# Binding the edge of a sheet on a nucleotide hydrolase

The surface this binder covers is an exposed β-strand, the helical patch beside it and the loops around them. It belongs to the oxidized purine nucleoside triphosphate hydrolase of Actinosynnema sp. ALI-1.44. Every structure and binding outcome here comes from computer modelling rather than measurement.

The target sequence: MDSQWPEIEHLGVRATVCYIRRNGKILLQLKADHKFGGGRWNGPGGKLEPGEDPHTAIVREVREETGLVIADPVFHGVIALSFGVPETYRLTAHVFTTDTFSGSPQGGAEGRLRWFAEDKMPYHQMWVDNRYWLPIVLDGGHVRALCVFDGIDGHTMLDCRLATRLTP

The starting minibinder, 69 residues long: MKRYVRYRFKFNSDDGTTFEVEMFAADDDDEVLVRIRVKGSNSDEFLFKFFFFVLKEFAKLKKKKKKKK

In silico complex, binder last:
Amino acid sequence: MDSQWPEIEHLGVRATVCYIRRNGKILLQLKADHKFGGGRWNGPGGKLEPGEDPHTAIVREVREETGLVIADPVFHGVIALSFGVPETYRLTAHVFTTDTFSGSPQGGAEGRLRWFAEDKMPYHQMWVDNRYWLPIVLDGGHVRALCVFDGIDGHTMLDCRLATRLTP
Amino acid sequence: MKRYVRYRFKFNSDDGTTFEVEMFAADDDDEVLVRIRVKGSNSDEFLFKFFFFVLKEFAKLKKKKKKKK
Repeated sequence: MDSQWPEIEHLGVRATVCYIRRNGKILLQLKADHKFGGGRWNGPGGKLEPGEDPHTAIVREVREETGLVIADPVFHGVIALSFGVPETYRLTAHVFTTDTFSGSPQGGAEGRLRWFAEDKMPYHQMWVDNRYWLPIVLDGGHVRALCVFDGIDGHTMLDCRLATRLTP
Repeated sequence: MKRYVRYRFKFNSDDGTTFEVEMFAADDDDEVLVRIRVKGSNSDEFLFKFFFFVLKEFAKLKKKKKKKK
């Protein structure tokens, strides 16, 4: 199995993302329009600091971006994003979910926060790959993927290789 | 002898977009492998909703085979 499909390597930028859940809704953050990747909704998260493990990083990033203190984030796997043919940039996101947190969301510096119903997710305003793996994660599944985009702007996904375990 | 289940489908839209999906898994493994290739626009919401319907049905059929053994 492993020899026939992509290995998710730790090369490139290491990052985290967490999908925070409450009452059938997911908290997403709108990246500012003028920045790279702007105009897209995503879960709170960001790049790992040197020496930081993904679990520590996601707790820190969520507090910084939303003011929330999350507990018991569940790891769902890793999504590698490759930009350009030939590749010019790679990012590997460690994916978490949680329904356990304290505080109230405080949007601001990094972008606006909004709750979306899980059946009305704004996939058309998210990174293109999300629509193929995020529903699996929200159903409790585990994912490993390599998604290839034609350029750094991430508008066109050419190829996505996904390994998953679906829940019963 | 090791066996696996494979499913493949392809859509071609009027604007020249092609959407190709391949799914497969070995009978003795609960992991499903999926490859998605797109030429053209990624904007068609029907196709990714159909993708998930097919993926879930594929997983159900695989689990039914495991229970019979």

The binder's third strand pairs with the target's strand, with binder V32, V34, I36 and V38 making backbone hydrogen bonds to target T164, L162, C160 and L158, respectively. The binder's helix lies alongside, reaching from target R131 and Y132 to L166. Each mutant is built on the running best, initially this design, and compared with it.

## 1. Positions 48 and 52

Binder F48 rests against target Y123, R131 and Y132, and binder F52 against R131, Y132, P135 and I136. What happens with F to I at position 48 and F to V at position 52?

The mutant is predicted to bind worse and is set aside. I48 reaches only target R131, and V52 makes no lasting contact. The smaller side chains probably leave the helical patch poorly covered.

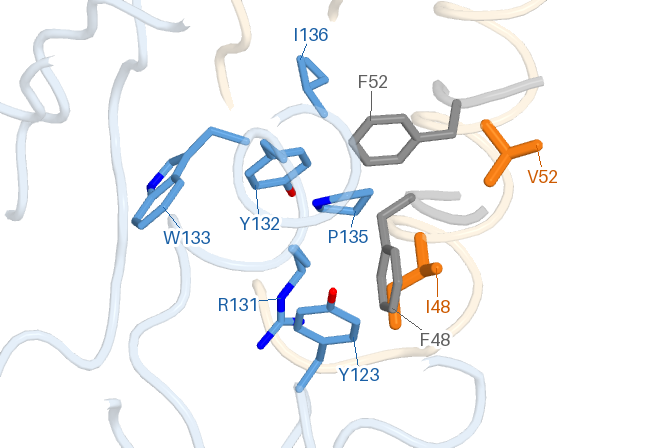
F to I at position 48 and F to V at position 52 near target Y123, R131, Y132 and I136, with old side chains gray, new ones orange and target residues blue. In every panel, a dashed line is a polar contact in that particular model; a bond that most other predictions lack is treated as absent in the text.

## 2. Positions 30 and 36

Binder D30 grazes target T164 and R165, while binder I36 touches Y132 and pairs with C160. How do D to R at position 30 and I to M at position 36 fare?

They are predicted to impair binding greatly and are dropped. R30 only brushes target L166 and P168. M36 still touches Y132 but loses its backbone bond, which suggests loosened strand pairing, though either substitution could be responsible.

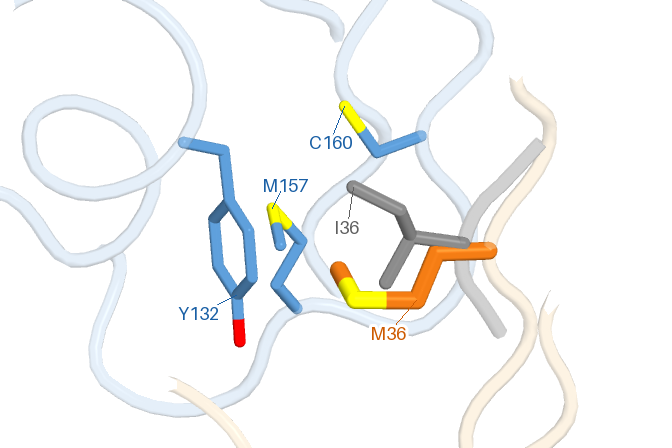
I to M at position 36, with target Y132, M157 and C160.

## 3. Positions 32 and 56

Binder V32 pairs with target T164, and binder K56 forms a salt bridge with target D139. What should we expect from V to T at position 32 and K to R at position 56?

The pair is predicted to be tolerated, and the running best stands. T32 keeps the backbone bond, as suits another β-branched residue. R56 loses the salt bridge, but one between binder E45 and target R131 may compensate.

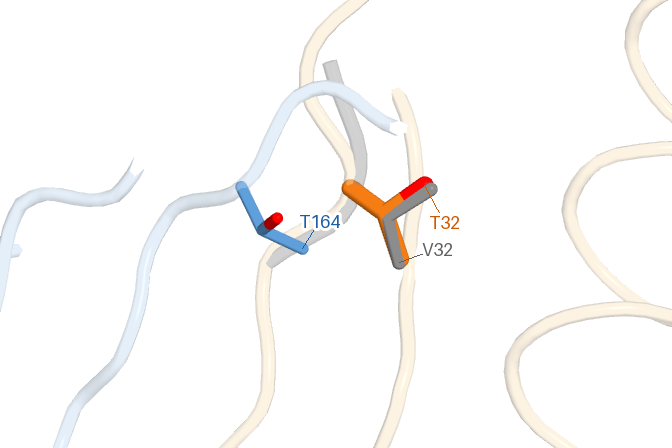
V to T at position 32, beside target T164.

## 4. Positions 35 and 42

Binder R35 lies against target W5 and R161 and forms a salt bridge with D159. Binder N42, in a loop, touches target V128 and hydrogen-bonds to R131 and M157. What follows from R to A at position 35 and N to L at position 42?

This mutant comes out far behind in the prediction and is discarded. It cannot be placed reliably on the target, so no contacts explain the result. Removing two polar side chains that held the target is a plausible cause.

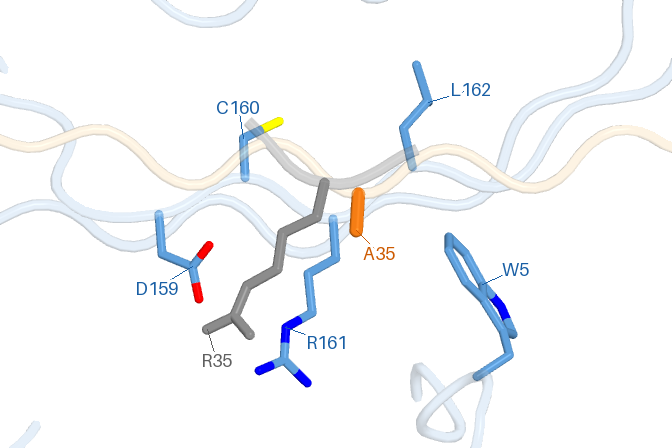
R to A at position 35, with target W5, D159 and R161.

## 5. Positions 33 and 35

Binder L33 touches target M1, W5 and A163, sharing W5 with binder R35. Where do L to V at position 33 and R to N at position 35 take us?

They are predicted to be damaging and are not kept. V33 touches target W5 and R161, but N35 hardly reaches the target. Binder R37 takes over the salt bridge to D159, so reduced packing seems a likelier reason than lost charge pairing.

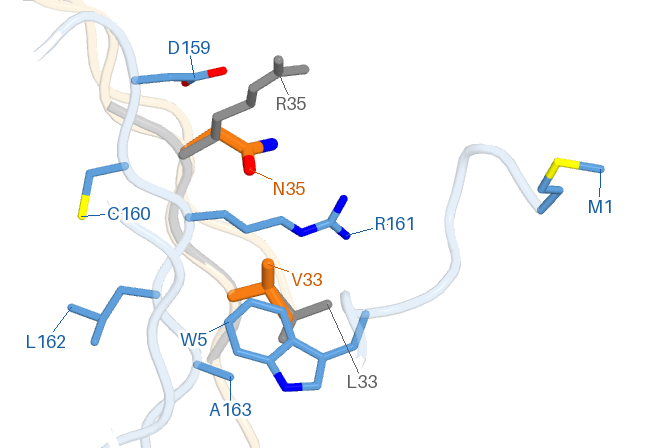
L to V at position 33 and R to N at position 35, with target W5, D159 and R161.

## 6. Positions 52 and 63

Binder F52 covers the helical patch, and binder K63 hydrogen-bonds to the backbone of target T167. What about F to M at position 52 and K to R at position 63?

Predicted binding is about the same, leaving the running best in place. R63 loses the hydrogen bond, while M52 retains target P135 and I136. Methionine apparently has enough reach here, where valine falls short.

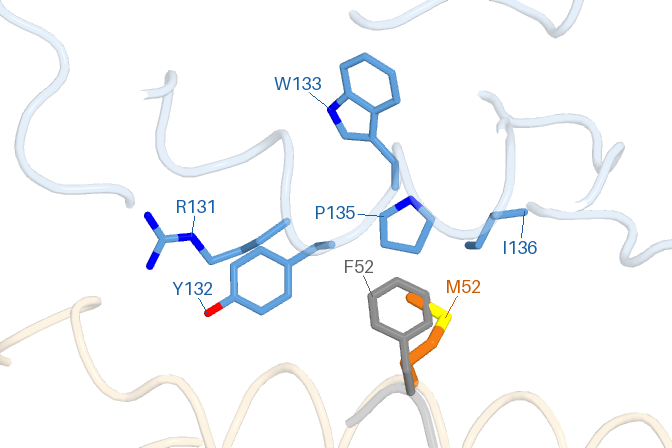
F to M at position 52, facing target Y132, P135 and I136.

## 7. Positions 38 and 48

Binder V38 pairs with target L158, and binder F48 sits against target Y123, R131 and Y132. What comes of V to I at position 38 and F to Q at position 48?

The pair is predicted to improve binding, and this mutant becomes the running best. I38 keeps its backbone bond and reaches target Y132. Q48 still touches Y123 and R131 and adds a hydrogen bond to the R131 backbone, which neither a phenylalanine nor an isoleucine side chain can supply. Either gain may matter.

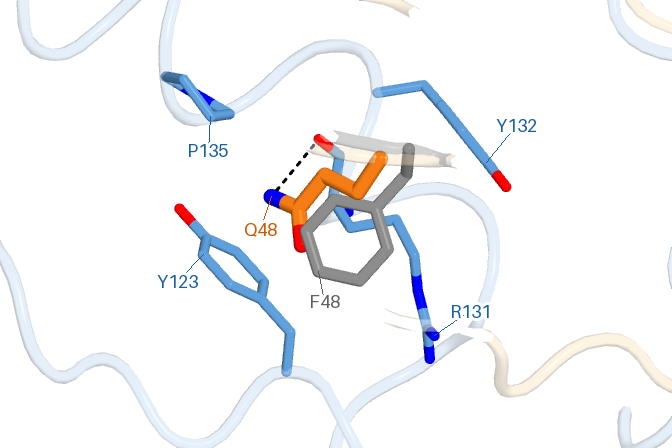
F to Q at position 48, with target Y123, R131 and Y132.

## 8. Positions 34 and 36

Binder V34 pairs with target L162, while binder I36 pairs with C160 and touches Y132. How does the strand take V to I at position 34 and I to E at position 36?

The mutant is expected to be a much weaker binder and is dropped. Its position on the target is too uncertain to read contacts from. One suspects the cost of burying glutamate's charge in a hydrophobic spot.

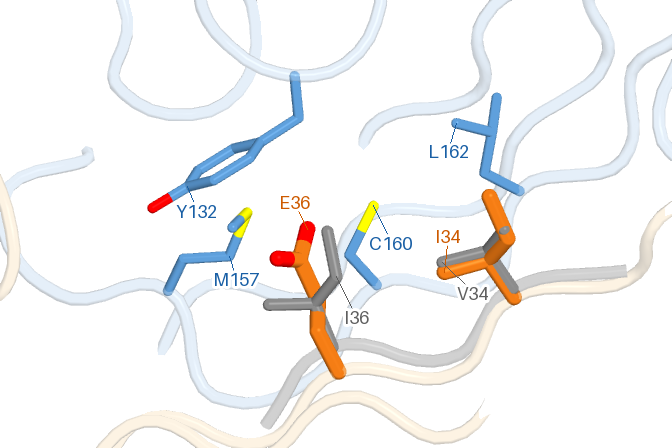
V to I at position 34 and I to E at position 36, with target Y132, C160 and L162.

## 9. Positions 43 and 55

Binder S43 skims target R131, and binder L55 touches target L166. What do two aromatic rings do, with S to W at position 43 and L to Y at position 55?

The mutant comes out behind in the prediction and is not kept. W43 only grazes target Y132, whereas Y55 touches I136, T164 and L166 and hydrogen-bonds to T164. These added contacts do not explain the setback.

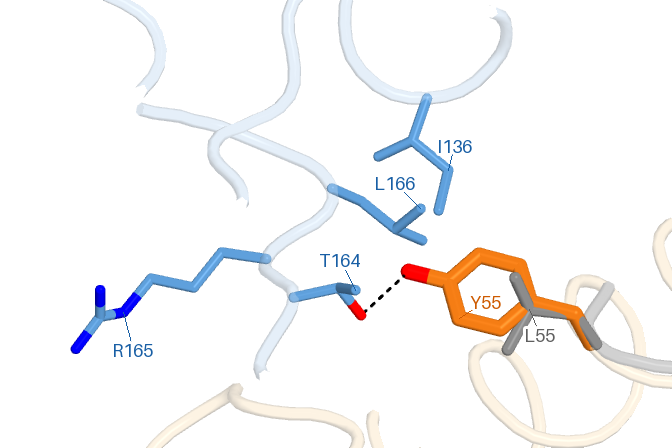
L to Y at position 55, with target I136, T164 and L166.

## 10. Positions 37 and 38

Binder R37 lightly meets target L158 and D159, while binder I38 pairs with L158 and touches Y132. What is the effect of R to L at position 37 and I to L at position 38?

The mutant comes out level in the prediction, so neither substitution is retained. L37 lies against target D159, and L38 loses Y132 but keeps its backbone bond. Preserving the pairing may be enough here.

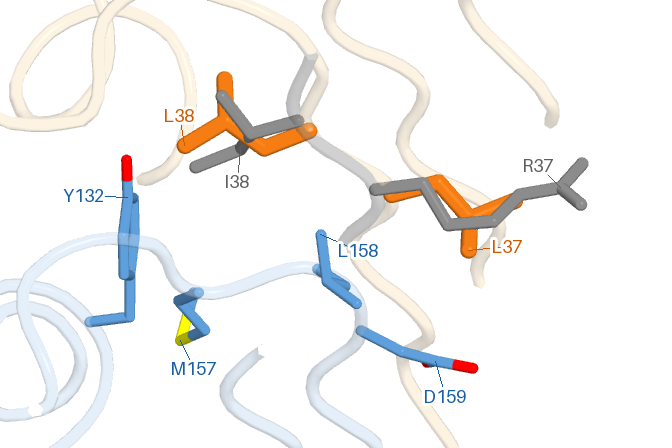
R to L at position 37 and I to L at position 38, with target Y132, L158 and D159.

## 11. Positions 35 and 36

Binder R35 bridges to target D159 but sits near the like charge of R161, and binder I36 meets target Y132 and C160. How do R to F at position 35 and I to L at position 36 compare?

They are predicted to be tolerated, without displacing the running best. F35 lies against target R161, perhaps offsetting the lost salt bridge by removing repulsion. L36 touches Y132 and C160 and, unlike methionine, preserves the backbone bond.

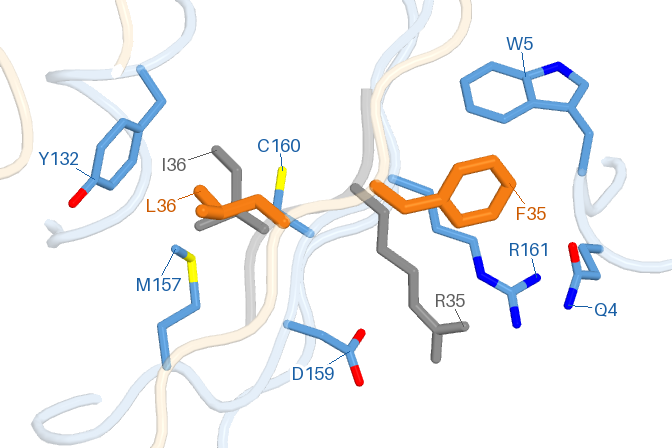
R to F at position 35 and I to L at position 36, with target Y132, C160 and R161.

## 12. Positions 34 and 55

Binder V34 pairs with target L162, and binder L55 leans on target L166. What happens with V to R at position 34 and L to H at position 55?

The mutant is predicted to bind far worse and is discarded. The binder sits differently, and neither new residue holds a consistent target contact. Polar groups probably suit this hydrophobic stretch poorly.

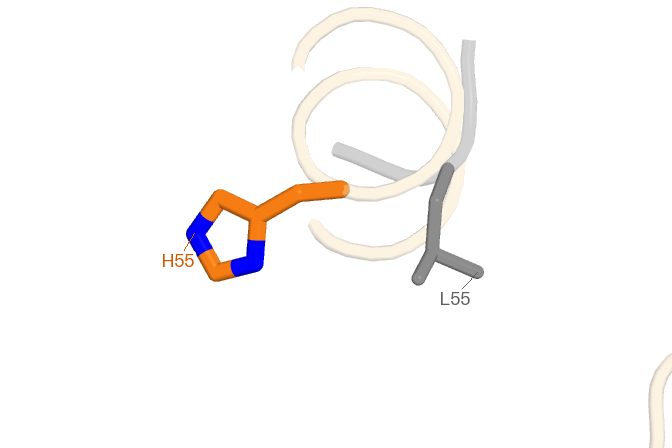
L to H at position 55, with the old binder laid onto the new pose and no target residue near enough to draw.

## 13. Positions 24 and 30

Binder F24 touches target M1 and W5, while binder D30 just brushes T164 and R165. What would you expect of F to L at position 24 and D to Y at position 30?

Predicted binding hardly changes, and the running best stays. L24 keeps target W5, and Y30 touches L166 and P168 and makes a backbone bond with L166. The loss of binder E31's salt bridge to target R144 may cancel those gains.

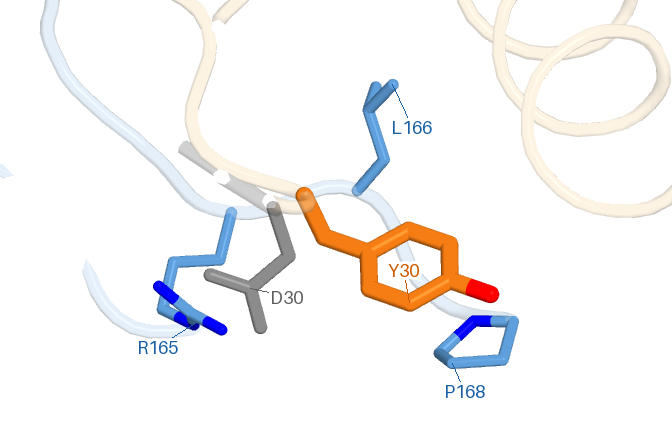
D to Y at position 30, with target R165, L166 and P168.

## 14. Positions 51 and 55

On the binder's helix, F51 meets target Y132 and L55 meets target L166. Where do F to K at position 51 and L to S at position 55 lead?

They are predicted to be severely damaging and are dropped. K51 only skims target Y123, and S55 has no stable contact. Binder L47 and F50 now meet target R131 and Y132, suggesting that the helix shifts when its hydrophobic face is disrupted.

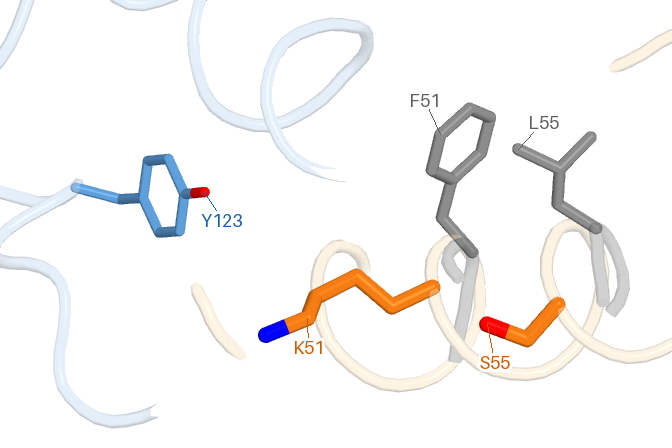
F to K at position 51 and L to S at position 55, with target Y123 and the old binder laid onto the new pose.

## 15. Positions 34 and 35

Binder V34 meets target L162 through its backbone, and binder R35 contacts both acidic D159 and basic R161 on the target. What about V to I at position 34 and R to H at position 35?

This mutant comes out ahead in the prediction and becomes the running best. I34 adds packing against target L162. H35 hydrogen-bonds to D159 and touches R161, probably with less repulsion because histidine is mostly neutral. Binder D30, V32 and F58 also gain contacts with target L166, and the credit cannot be assigned to one substitution.

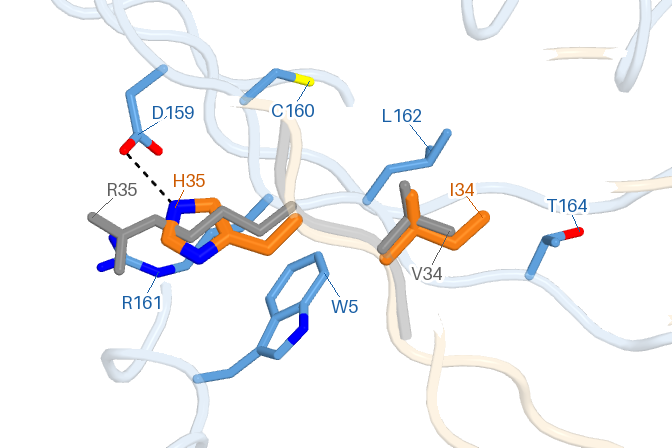
V to I at position 34 and R to H at position 35, with target D159, R161 and L162.

## 16. Positions 43 and 46

Binder S43 grazes target R131, and binder F46 has no regular partner on the target. What do S to I at position 43 and F to S at position 46 bring?

They are predicted to impair binding and are not kept. I43 touches target Y132 and makes a backbone hydrogen bond to R131, but binder N42 loses its hold on V128, R131 and M157. The loop seems to give up more than it gains.

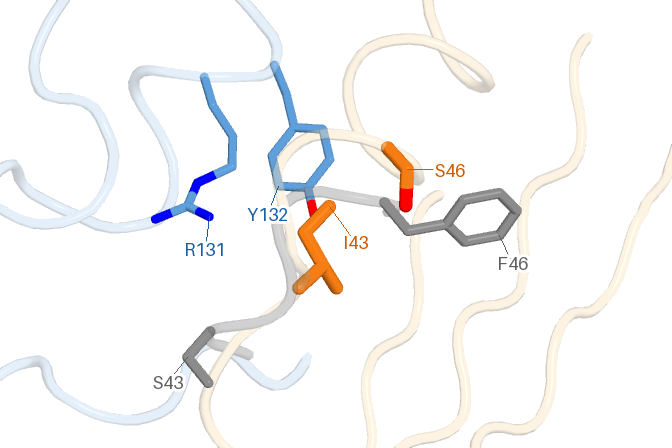
S to I at position 43 and F to S at position 46, with target R131 and Y132.

## 17. Positions 36 and 49

Binder I36 nestles against target Y132 and C160, while binder K49 makes no lasting target contact. How do I to V at position 36 and K to D at position 49 turn out?

The mutant is expected to be a far weaker binder and is set aside. V36 keeps its backbone bond but loses packing against target C160. D49 forms a salt bridge with target R131, while binder N42 and Q48 lose their hydrogen bonds to that residue. Both the thinner packing and the disturbed network may contribute.

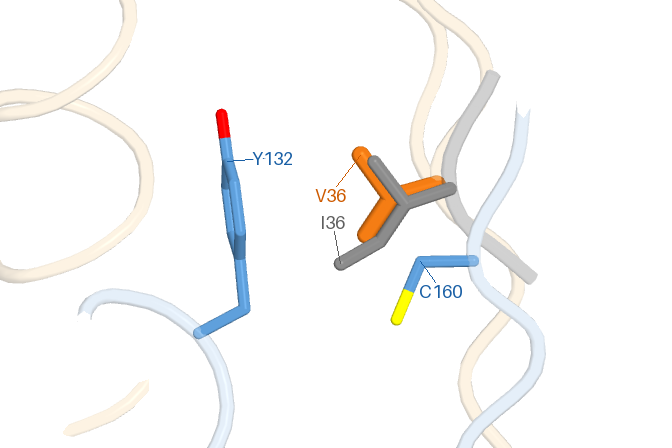
I to V at position 36, with target Y132 and C160.

## 18. Positions 38 and 58

Binder I38 pairs with target L158, and binder F58 rests on target L166. What results from I to V at position 38 and F to Q at position 58?

The mutant is predicted to bind much worse and is dropped. V38 keeps the pairing and touches target M157, but binder Q58, D30 and V32 all lose their contacts with L166. Since valine serves at position 38 in the starting design, suspicion falls on the lost ring, though it is not tested alone.

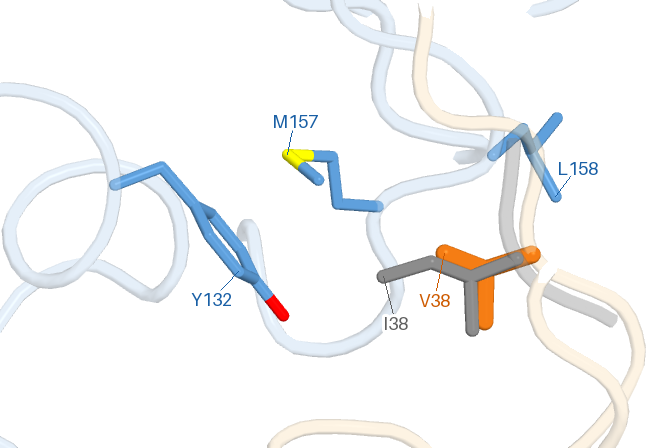
I to V at position 38, with target Y132, M157 and L158.

## The resulting design

The overall best is mutant 15, predicted to bind far better than the start, with a confidently modelled interface. It carries V to I at positions 34 and 38, R to H at position 35 and F to Q at position 48.

Its sequence: MKRYVRYRFKFNSDDGTTFEVEMFAADDDDEVLIHIRIKGSNSDEFLQKFFFFVLKEFAKLKKKKKKKK

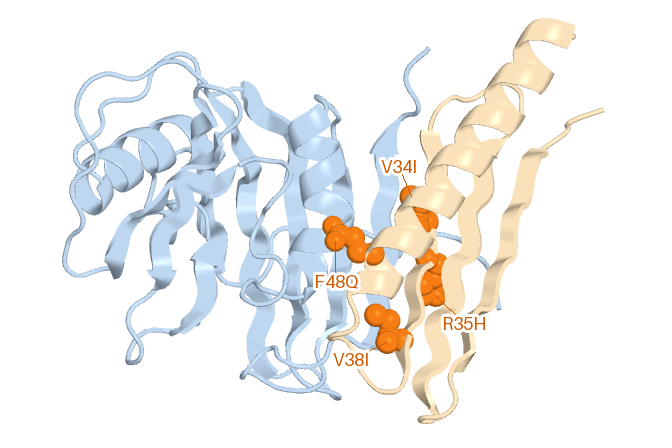
The final complex, with the target pale blue, the binder pale orange and side chains that differ from the start as orange spheres.

## What this target wants

The predictions favor a binder strand paired with target L158 through T164, carrying aliphatic side chains: isoleucine at position 34, and isoleucine or leucine at 36 and 38. At binder position 35 they favor histidine, which can engage target D159 without placing a full positive charge beside R161.

Around target R131, they favor the neutral hydrogen-bonding amides of binder N42 and Q48. Farther along the binder's helix, they favor a hydrophobic face of F51, F52 or M52, L55 and F58, turned toward target Y132, P135, I136 and L166.

Because substitutions come in pairs, the warnings are inferences. The predictions disfavor charges at binder positions 34 and 36, methionine or valine at 36, small residues at 35 and 52, bulky ones at 43, and polar replacements on the helix's hydrophobic face. They also disfavor new contacts that come at the expense of the hydrogen bonds around target R131.